The target was a hemerythrin domain-containing protein from Streptomycetaceae.

Target sequence: MTSGDLIDVLTTDHERIRNLFGRMAGTPLKDPLRRELLDEAAALLERHMAVEAEYLYPLALRSLPDRRETVERERAALATIGALLDDLSRIGADAPLFDRKVALLVREVTGHASEEEALVLDGLGTAAPADELAEAGARARTKRLHKVRRSPADRPRDDLPPTGPRPKTHLRDFFRIEGLPG

Starting minibinder sequence: SSSSSSDIDKLIDKLLPVIVDALKSGDDEEARKKIREVLEDYAGGKLSEQVDRVVSLVFGLLLEVKDNDDISKESARSNLSIYLYLYFPDQ

Computed backbone of the complex, before any changes:
């Protein structure tokens, strides 16, 4: 049995994200650790969603054709989450708006993780070939190691107002929702 | 097919007056008791561990608001939402 197949990678990510949100929730509102924990969760979410887009959803669409609508709904949630992460990178100076956006992020992420585990990952473990799950997991782990060589602690701290430079690539563009009717 | 999102908003609406009253009275034990009563009523006795965790978080928020004049009612509402989304079951 191969430890760390795609389902294991994604489930572990969900647990880590939930744990980061829980630590943030238990941290006093004025403690700069709250922003550090949010930033760590955001970085993990970005890498996690990239793995979902590249490895999970193509495999799920092939292996679970009867669940296409569900898989597409979870894929669309990535764009929503990405937009919230991008908004949060810009608004750290306005506490009420910031706190509201964090609450929305927590709702969207926990809802996405729970539905994906129940409706996609559970079925995938039965329907997909074990060797494909293992190969996708290995690729996901290898890609993360090369992309995540610096720890979240090495990231520049953003203790200043959100008027600083923003990333060139918008998170919404990375997880685009194409062809989705309004 | 639940309306848990709407239910959580209603729960927050019940919790906020308790927090405000506690800030005015300074009776922390009464506030903790009332917070627990609201959460237990919502949970229907199903989620005692989650209730304990959320009571602790809500009480911690109350103490922090007492110590910091610049924490707004809107920020308090947002943080109540975070606690509920994390620890209460959603549909």
């Amino acid at each position: 049995m191969t430890s760390g197949d795609l389902i294991d990678v994604l489930t572990t990510d969900h647990e880590r994200i939930r744990n980061l949100f829980g630590r943030m929730a238990g941290t006093p509102l004025k403690d700069p650790l709250r922003r550090e924990l949010l930033d760590e969760a955001a970085a993990l979410l970005e890498r996690h969603m990239a793995v979902e887009a590249e490895y999970l959803y193509p495999l799920a669409l092939r292996s679970l054709p009867d669940r296409r609508e569900t898989v597409e709904r979870e894929r669309a949630a990535l764009a929503t989450i990405g937009a919230l992460l991008d908004d949060l990178s810009r608004i750290g100076a306005d506490a009420p708006l910031f706190d509201r956006k964090v609450a929305l992020l927590v709702r969207e992420v926990t809802g996405h993780a729970s539905e994906e585990e129940a409706l996609v990952l559970d079925g995938l473990g039965t329907a997909a070939p074990a060797d494909e799950l293992a190969e996708a997991g290995a690729r996901a782990r290898t890609k993360r190691l090369h992309k995540v060589r610096r720890s979240p602690a090495d990231r520049p701290r953003d203790d200043l107002p959100p008027t600083g430079p923003r990333p060139k690539t918008h998170l919404r563009d990375f997880f685009r929702i194409e062809g989705l009717p309004g | 097919s639940s309306s848990s999102s709407s239910d959580i908003d209603k729960l927050i609406d019940k919790l906020l007056p308790v927090i405000v009253d506690a800030l005015k009275s300074g009776d922390d034990e009464e506030a903790r008791k009332k917070i627990r009563e609201v959460l237990e009523d919502y949970a229907g006795g199903k989620l005692s561990e989650q209730v304990d965790r959320v009571v602790s978080l809500v009480f911690g928020l109350l103490l922090e608001v007492k110590d910091n004049d610049d924490i707004s009612k809107e920020s308090a509402r947002s943080n109540l939402s975070i606690y509920l989304y994390l620890y209460f079951p959603d549909q």

All structures and binding effects were computed rather than measured, and may be mistaken.

## Step 1

The binder replacements E64Q and I82V were predicted to impair binding severely relative to the starting design. E64, in helix 3, had rested against target P28 and L29 and hydrogen-bonded to the L29 backbone, while I82, in helix 4, met target V102, A103 and V106. Removing the charge or shortening the hydrophobic side chain may have weakened these contacts, but the variant could not be placed reliably on the target.

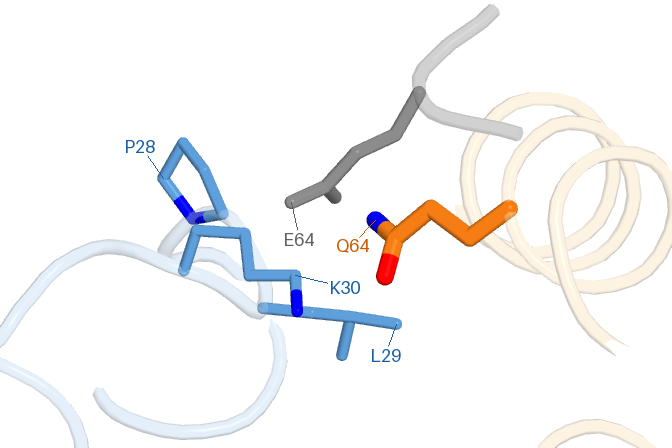
E64Q is shown with the old side chain in gray, the new one in orange, and target P28, L29 and K30 in blue. Each close-up shows one of several predicted models, with close polar atoms joined by dashes; the discussion ignores those that don't recur across predictions.

## Step 2

Together, L57Y, E64P, D70E and S75D were predicted to impair binding greatly. No dependable complex emerged, but proline probably disturbed helix 3 where E64 had met target L29, and S75D put a negative charge beside target D99, its former hydrogen-bond partner. D70E lengthened the side chain paired with target K30, and L57Y added bulk where leucine had grazed target A25 and G26.

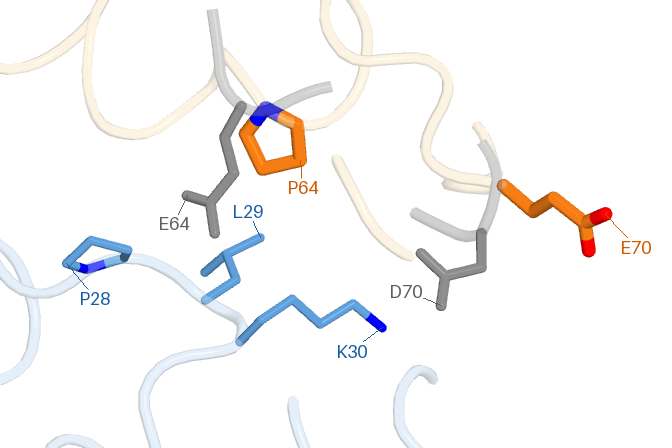
E64P and D70E are shown with target P28, L29 and K30.

## Step 3

A large impairment of binding was predicted for D70A with E74R. Both original residues had formed salt bridges, D70 with target K30 and E74 with target R100. Alanine could not preserve the first, and arginine would be expected to turn the second into a repulsion, although the new arrangement was too uncertain to confirm this.

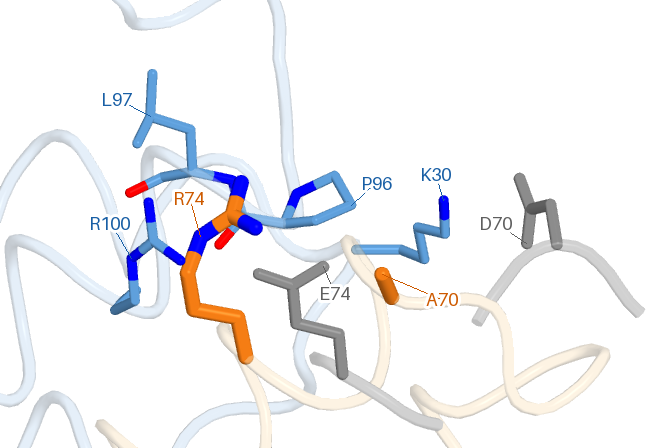
E74R and D70A appear with target K30, P96, L97 and R100.

## Step 4

L61I, E64Q, Y85M and L86F were predicted to impair binding sharply. In the starting design, L61 and E64 lay against target L29, Y85 against target R107, and L86 against target F21 and V106. Even fairly conservative replacements may have spoiled the fit, but without a credible bound structure none could be singled out.

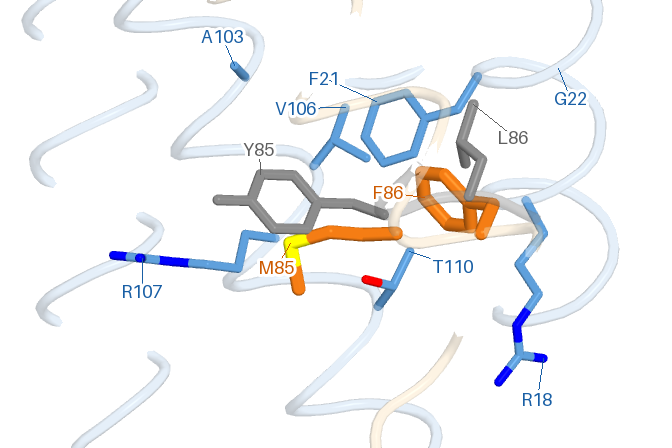
L86F and Y85M are drawn with target residues including F21, V106 and R107.

## Step 5

Combining I71F, S78M, N79M and Y85F was predicted to impair binding heavily. S78 had hydrogen-bonded to the backbone of target R100, and N79 to target R34 and D99. Methionine is poorly suited to either role, which may explain why no convincing complex was found. The other replacements altered the side chains lying against target L29 and R107.

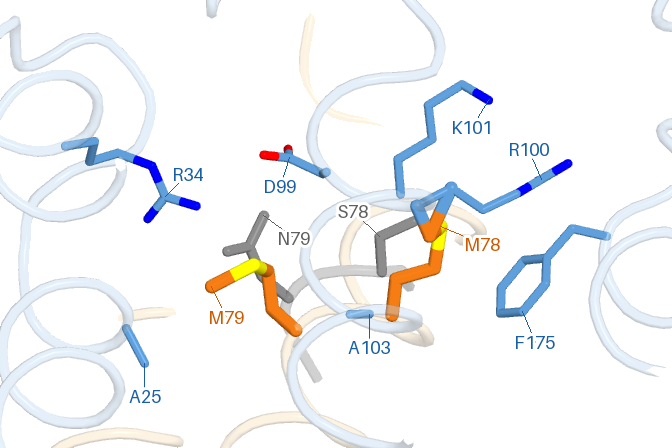
S78M and N79M are shown with target residues including R34, D99 and R100.

## Step 6

D9Q, I12A, N79H and S81E were predicted to improve binding, and all four were carried into the new running best. H79 kept the asparagine's contact with target L29 and its hydrogen bonds to target R34 and D99, while adding packing against D99. The histidine ring plausibly suited this site by offering more surface while remaining polar.

Its contribution was not isolated, however. The binder also shifted, and its I71 lost close contact with target L29. Binder positions 9 and 12 had no lasting target contact before or after, and E81, like the serine, only brushed target A103.

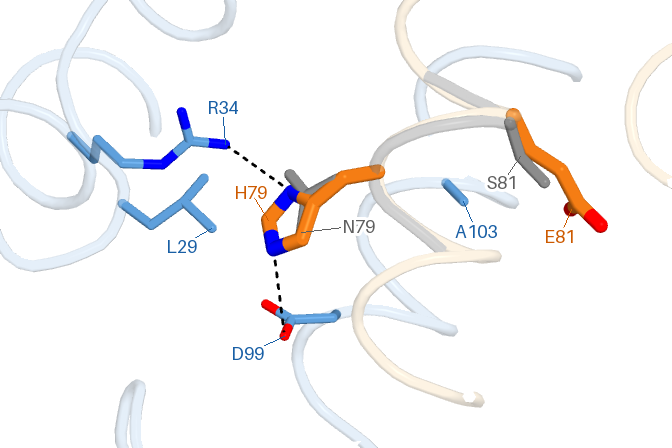
N79H and S81E appear with target L29, R34, D99 and A103.

## Step 7

Made on this running best, E64Q and R77K were predicted to impair binding substantially. The binder moved, and Q64 retained its contact with target P28 and its hydrogen bond to the L29 backbone, but no longer packed against L29. Binder position 77 had no persistent target contact with either side chain, so E64Q seemed the likelier cause.

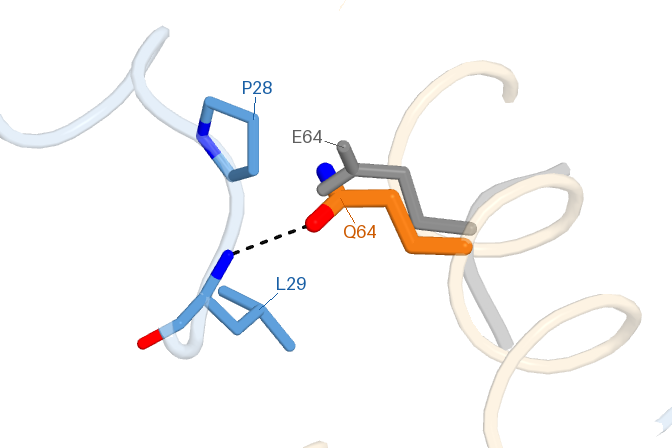
E64Q is shown beside target P28 and L29.

## Step 8

For S5I, D70H, S75A and L86M, the prediction was severely impaired binding. The variant's placement was unresolved, but it lacked both the acid that had paired with target K30 and the hydroxyl that had bonded to target D99. Those losses may have been compounded by changing L86, which had rested on target F21. S5 had only skimmed target R107.

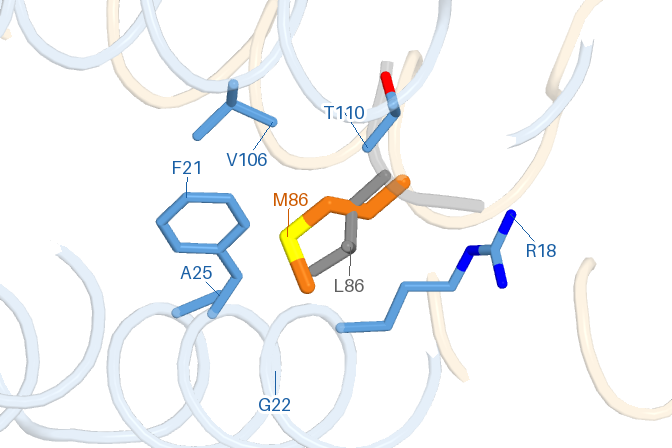
L86M is drawn with target residues including F21, V106 and T110.

## Step 9

The replacements E64I, I71W, E81N and L86N were predicted to impair binding greatly. An isoleucine side chain could not reproduce the hydrogen bond from E64 to target L29, and asparagine put a polar amide where L86 had met target F21. I71 and E81 had made only glancing contacts with target L29 and A103, respectively. No trustworthy complex was available to separate these effects.

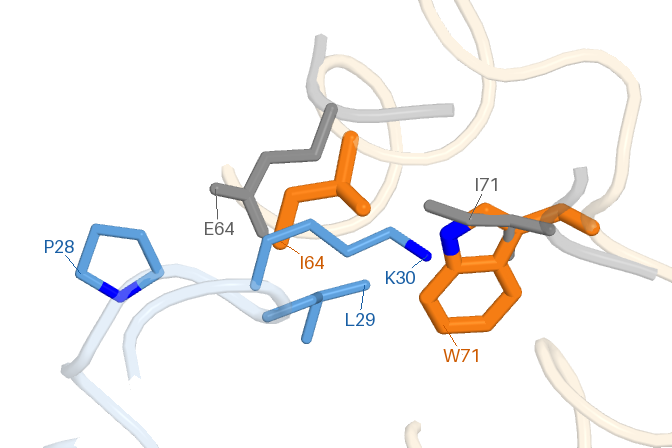
E64I and I71W appear with target P28, L29 and K30.

## Step 10

Pairing D70G with P89Q was predicted to impair binding by a wide margin. Both replacements lay in binder loops, where D70 had formed the salt bridge to target K30 and P89 had scarcely reached target S114. Losing the charge pair, or making the loops more flexible, could explain why the variant had no well-defined position on the target.

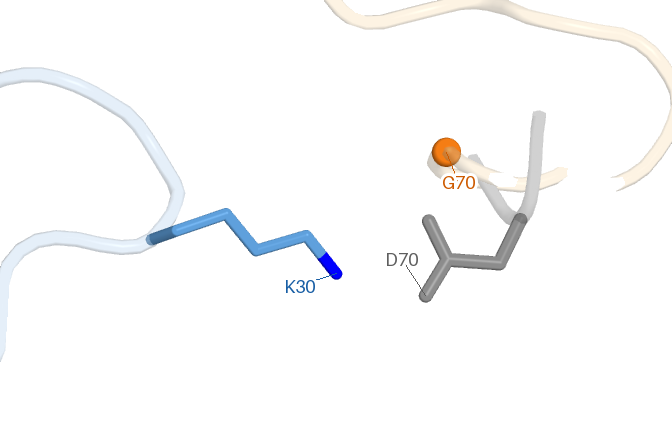
D70G is shown with target K30.

## Step 11

S5Y, H79E, Y83N and L86F were together predicted to impair binding severely. Glutamate placed an acid where H79 had hydrogen-bonded to target D99, probably introducing repulsion. Y83N removed the ring lying on target A25, while the remaining replacements added bulk near target R107 and F21. The resulting contacts could not be established.

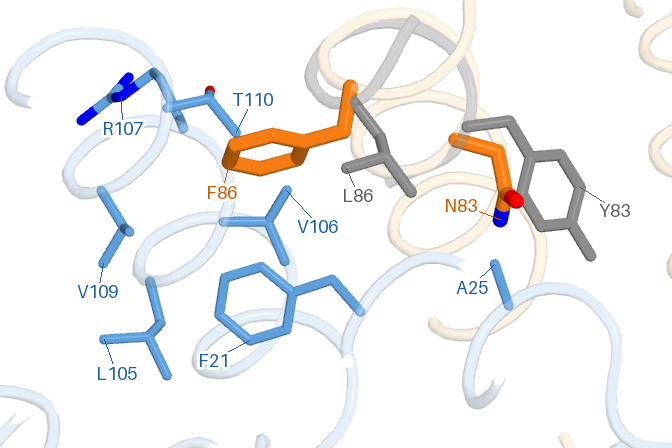
L86F and Y83N are drawn with target residues including F21, A25 and V106.

## Step 12

Improved binding was predicted for S5D with D90N, and both replacements entered the running best. Whereas S5 in helix 1 had hardly met target R107, D5 packed against it. An acidic side chain plausibly suited this positively charged neighbour, although no salt bridge was modelled. N90 stayed peripheral, grazing target T110 as well as S114, which D90 had also brushed. Elsewhere, binder I82 regained packing against target V106. Neither replacement was tested alone.

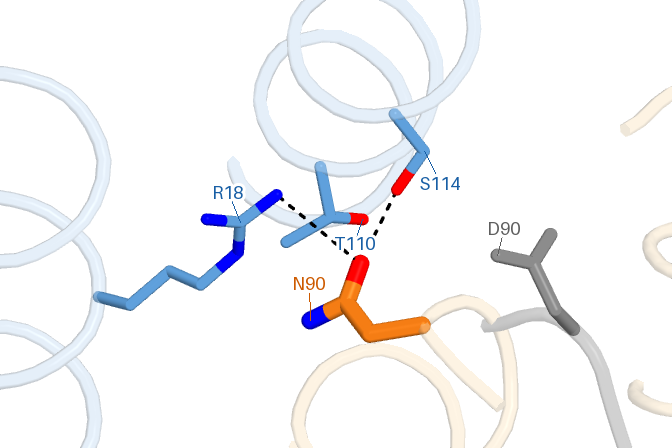
D90N appears with target R18, T110 and S114.

## Step 13

Against the updated running best, I82V and L86N were predicted to impair binding sharply. I82 had covered target V102, A103 and V106, and L86, one helical turn away, had covered target F21 and V106. Shortening one and making the other polar probably left this hydrophobic patch poorly matched, though the variant yielded no reliable complex.

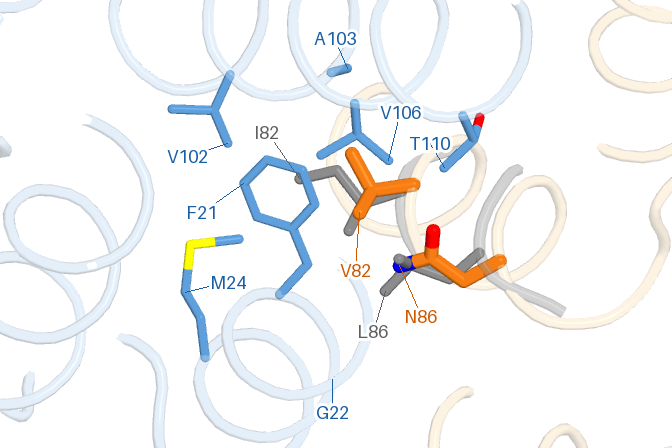
I82V and L86N are shown with target residues including F21, V102, A103 and V106.

## Step 14

The set S2E, E64D, N68D and Y85L was predicted to impair binding greatly. Some contacts nevertheless grew: D68 added a salt bridge to its packing against target K30, and L85 reached target V106 as well as R107. Binder position 2 still made no stable contact. The shorter D64 kept its interactions with target L29 but lost P28. That loss may have mattered, but the contacts did not readily explain so large an effect.

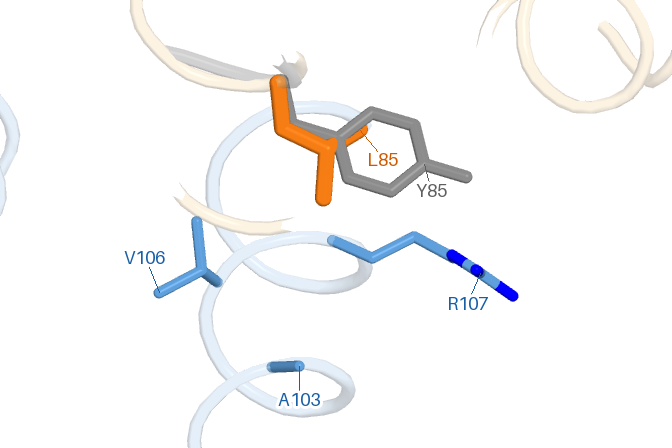
Y85L is drawn with target A103, V106 and R107.

## Step 15

With E64Q and L86N, binding was predicted to be heavily impaired. The replacements neutralized the residue lying against target P28 and L29 and made the one against target F21 and V106 polar. The bound arrangement was uncertain, but the outcome agreed with every earlier variant containing either replacement.

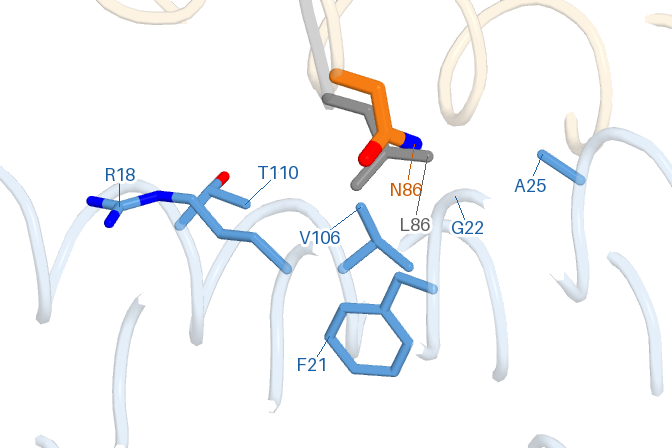
L86N appears with target residues including F21, A25 and V106.

## Step 16

E64D, S78G, Y85E and P89L were predicted to impair binding severely. No credible complex was obtained, but aspartate may have fallen short of target P28, and glycine may have destabilized helix 4 beside target D99. Y85E exchanged the ring against target R107 for an acid, and any attraction gained did not rescue the combination. P89 had been only marginally in contact with target S114.

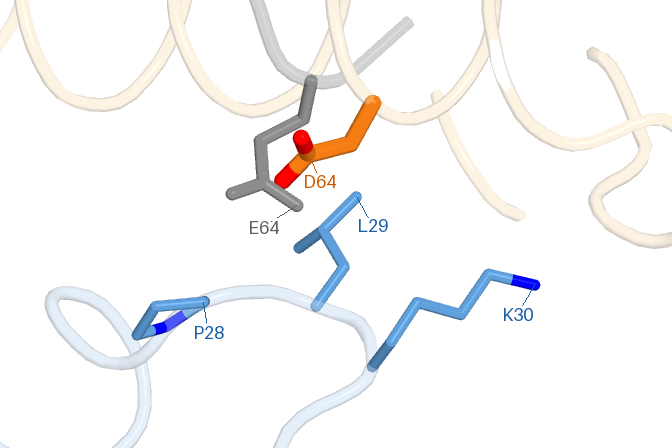
E64D is shown with target P28, L29 and K30.

## What the predictions favored

The best design came from step 12. It carried S5D, D9Q, I12A, N79H, S81E and D90N, had a confidently modelled interface, and was predicted to bind far better than the start.

Final sequence: SSSSDSDIQKLADKLLPVIVDALKSGDDEEARKKIREVLEDYAGGKLSEQVDRVVSLVFGLLLEVKDNDDISKESARSHLEIYLYLYFPNQ

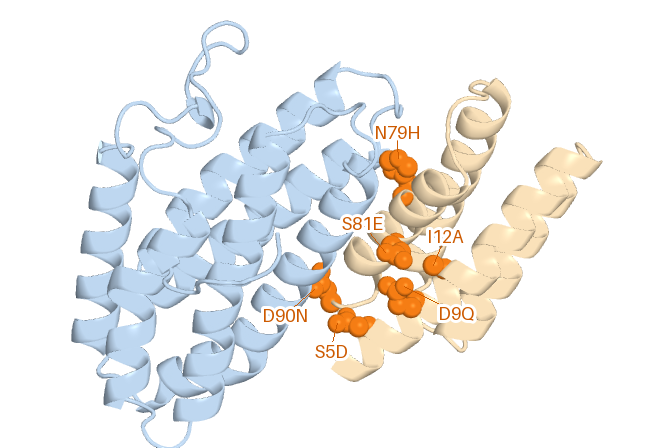
The final complex is shown with the target in pale blue, the binder in pale orange, and side chains differing from the start as orange spheres.

Binder helix 4 carried most of the interface. The predictions favored aliphatic I82 and L86 over the target patch formed by F21, V102, A103 and V106, flanked by binder Y83 on target A25 and binder Y85 on target R107. Around target D99 they favored polar, nonacidic side chains, namely binder S75, S78 and H79, with the histidine also reaching target L29.

At the target loop from P28 to K30, the preferred binder residues were a glutamate at 64 and a salt-bridging aspartate at 70, supported by N68. Near the binder's N terminus, D5 lay against target R107 and S1 hydrogen-bonded to target E115.

Because replacements always came in groups, these preferences remained inferences. Within that limit, the predictions argued against shortening or neutralizing binder E64, removing the charge of binder D70, placing acids beside target D99, and changing the size or polarity of binder I82 and L86.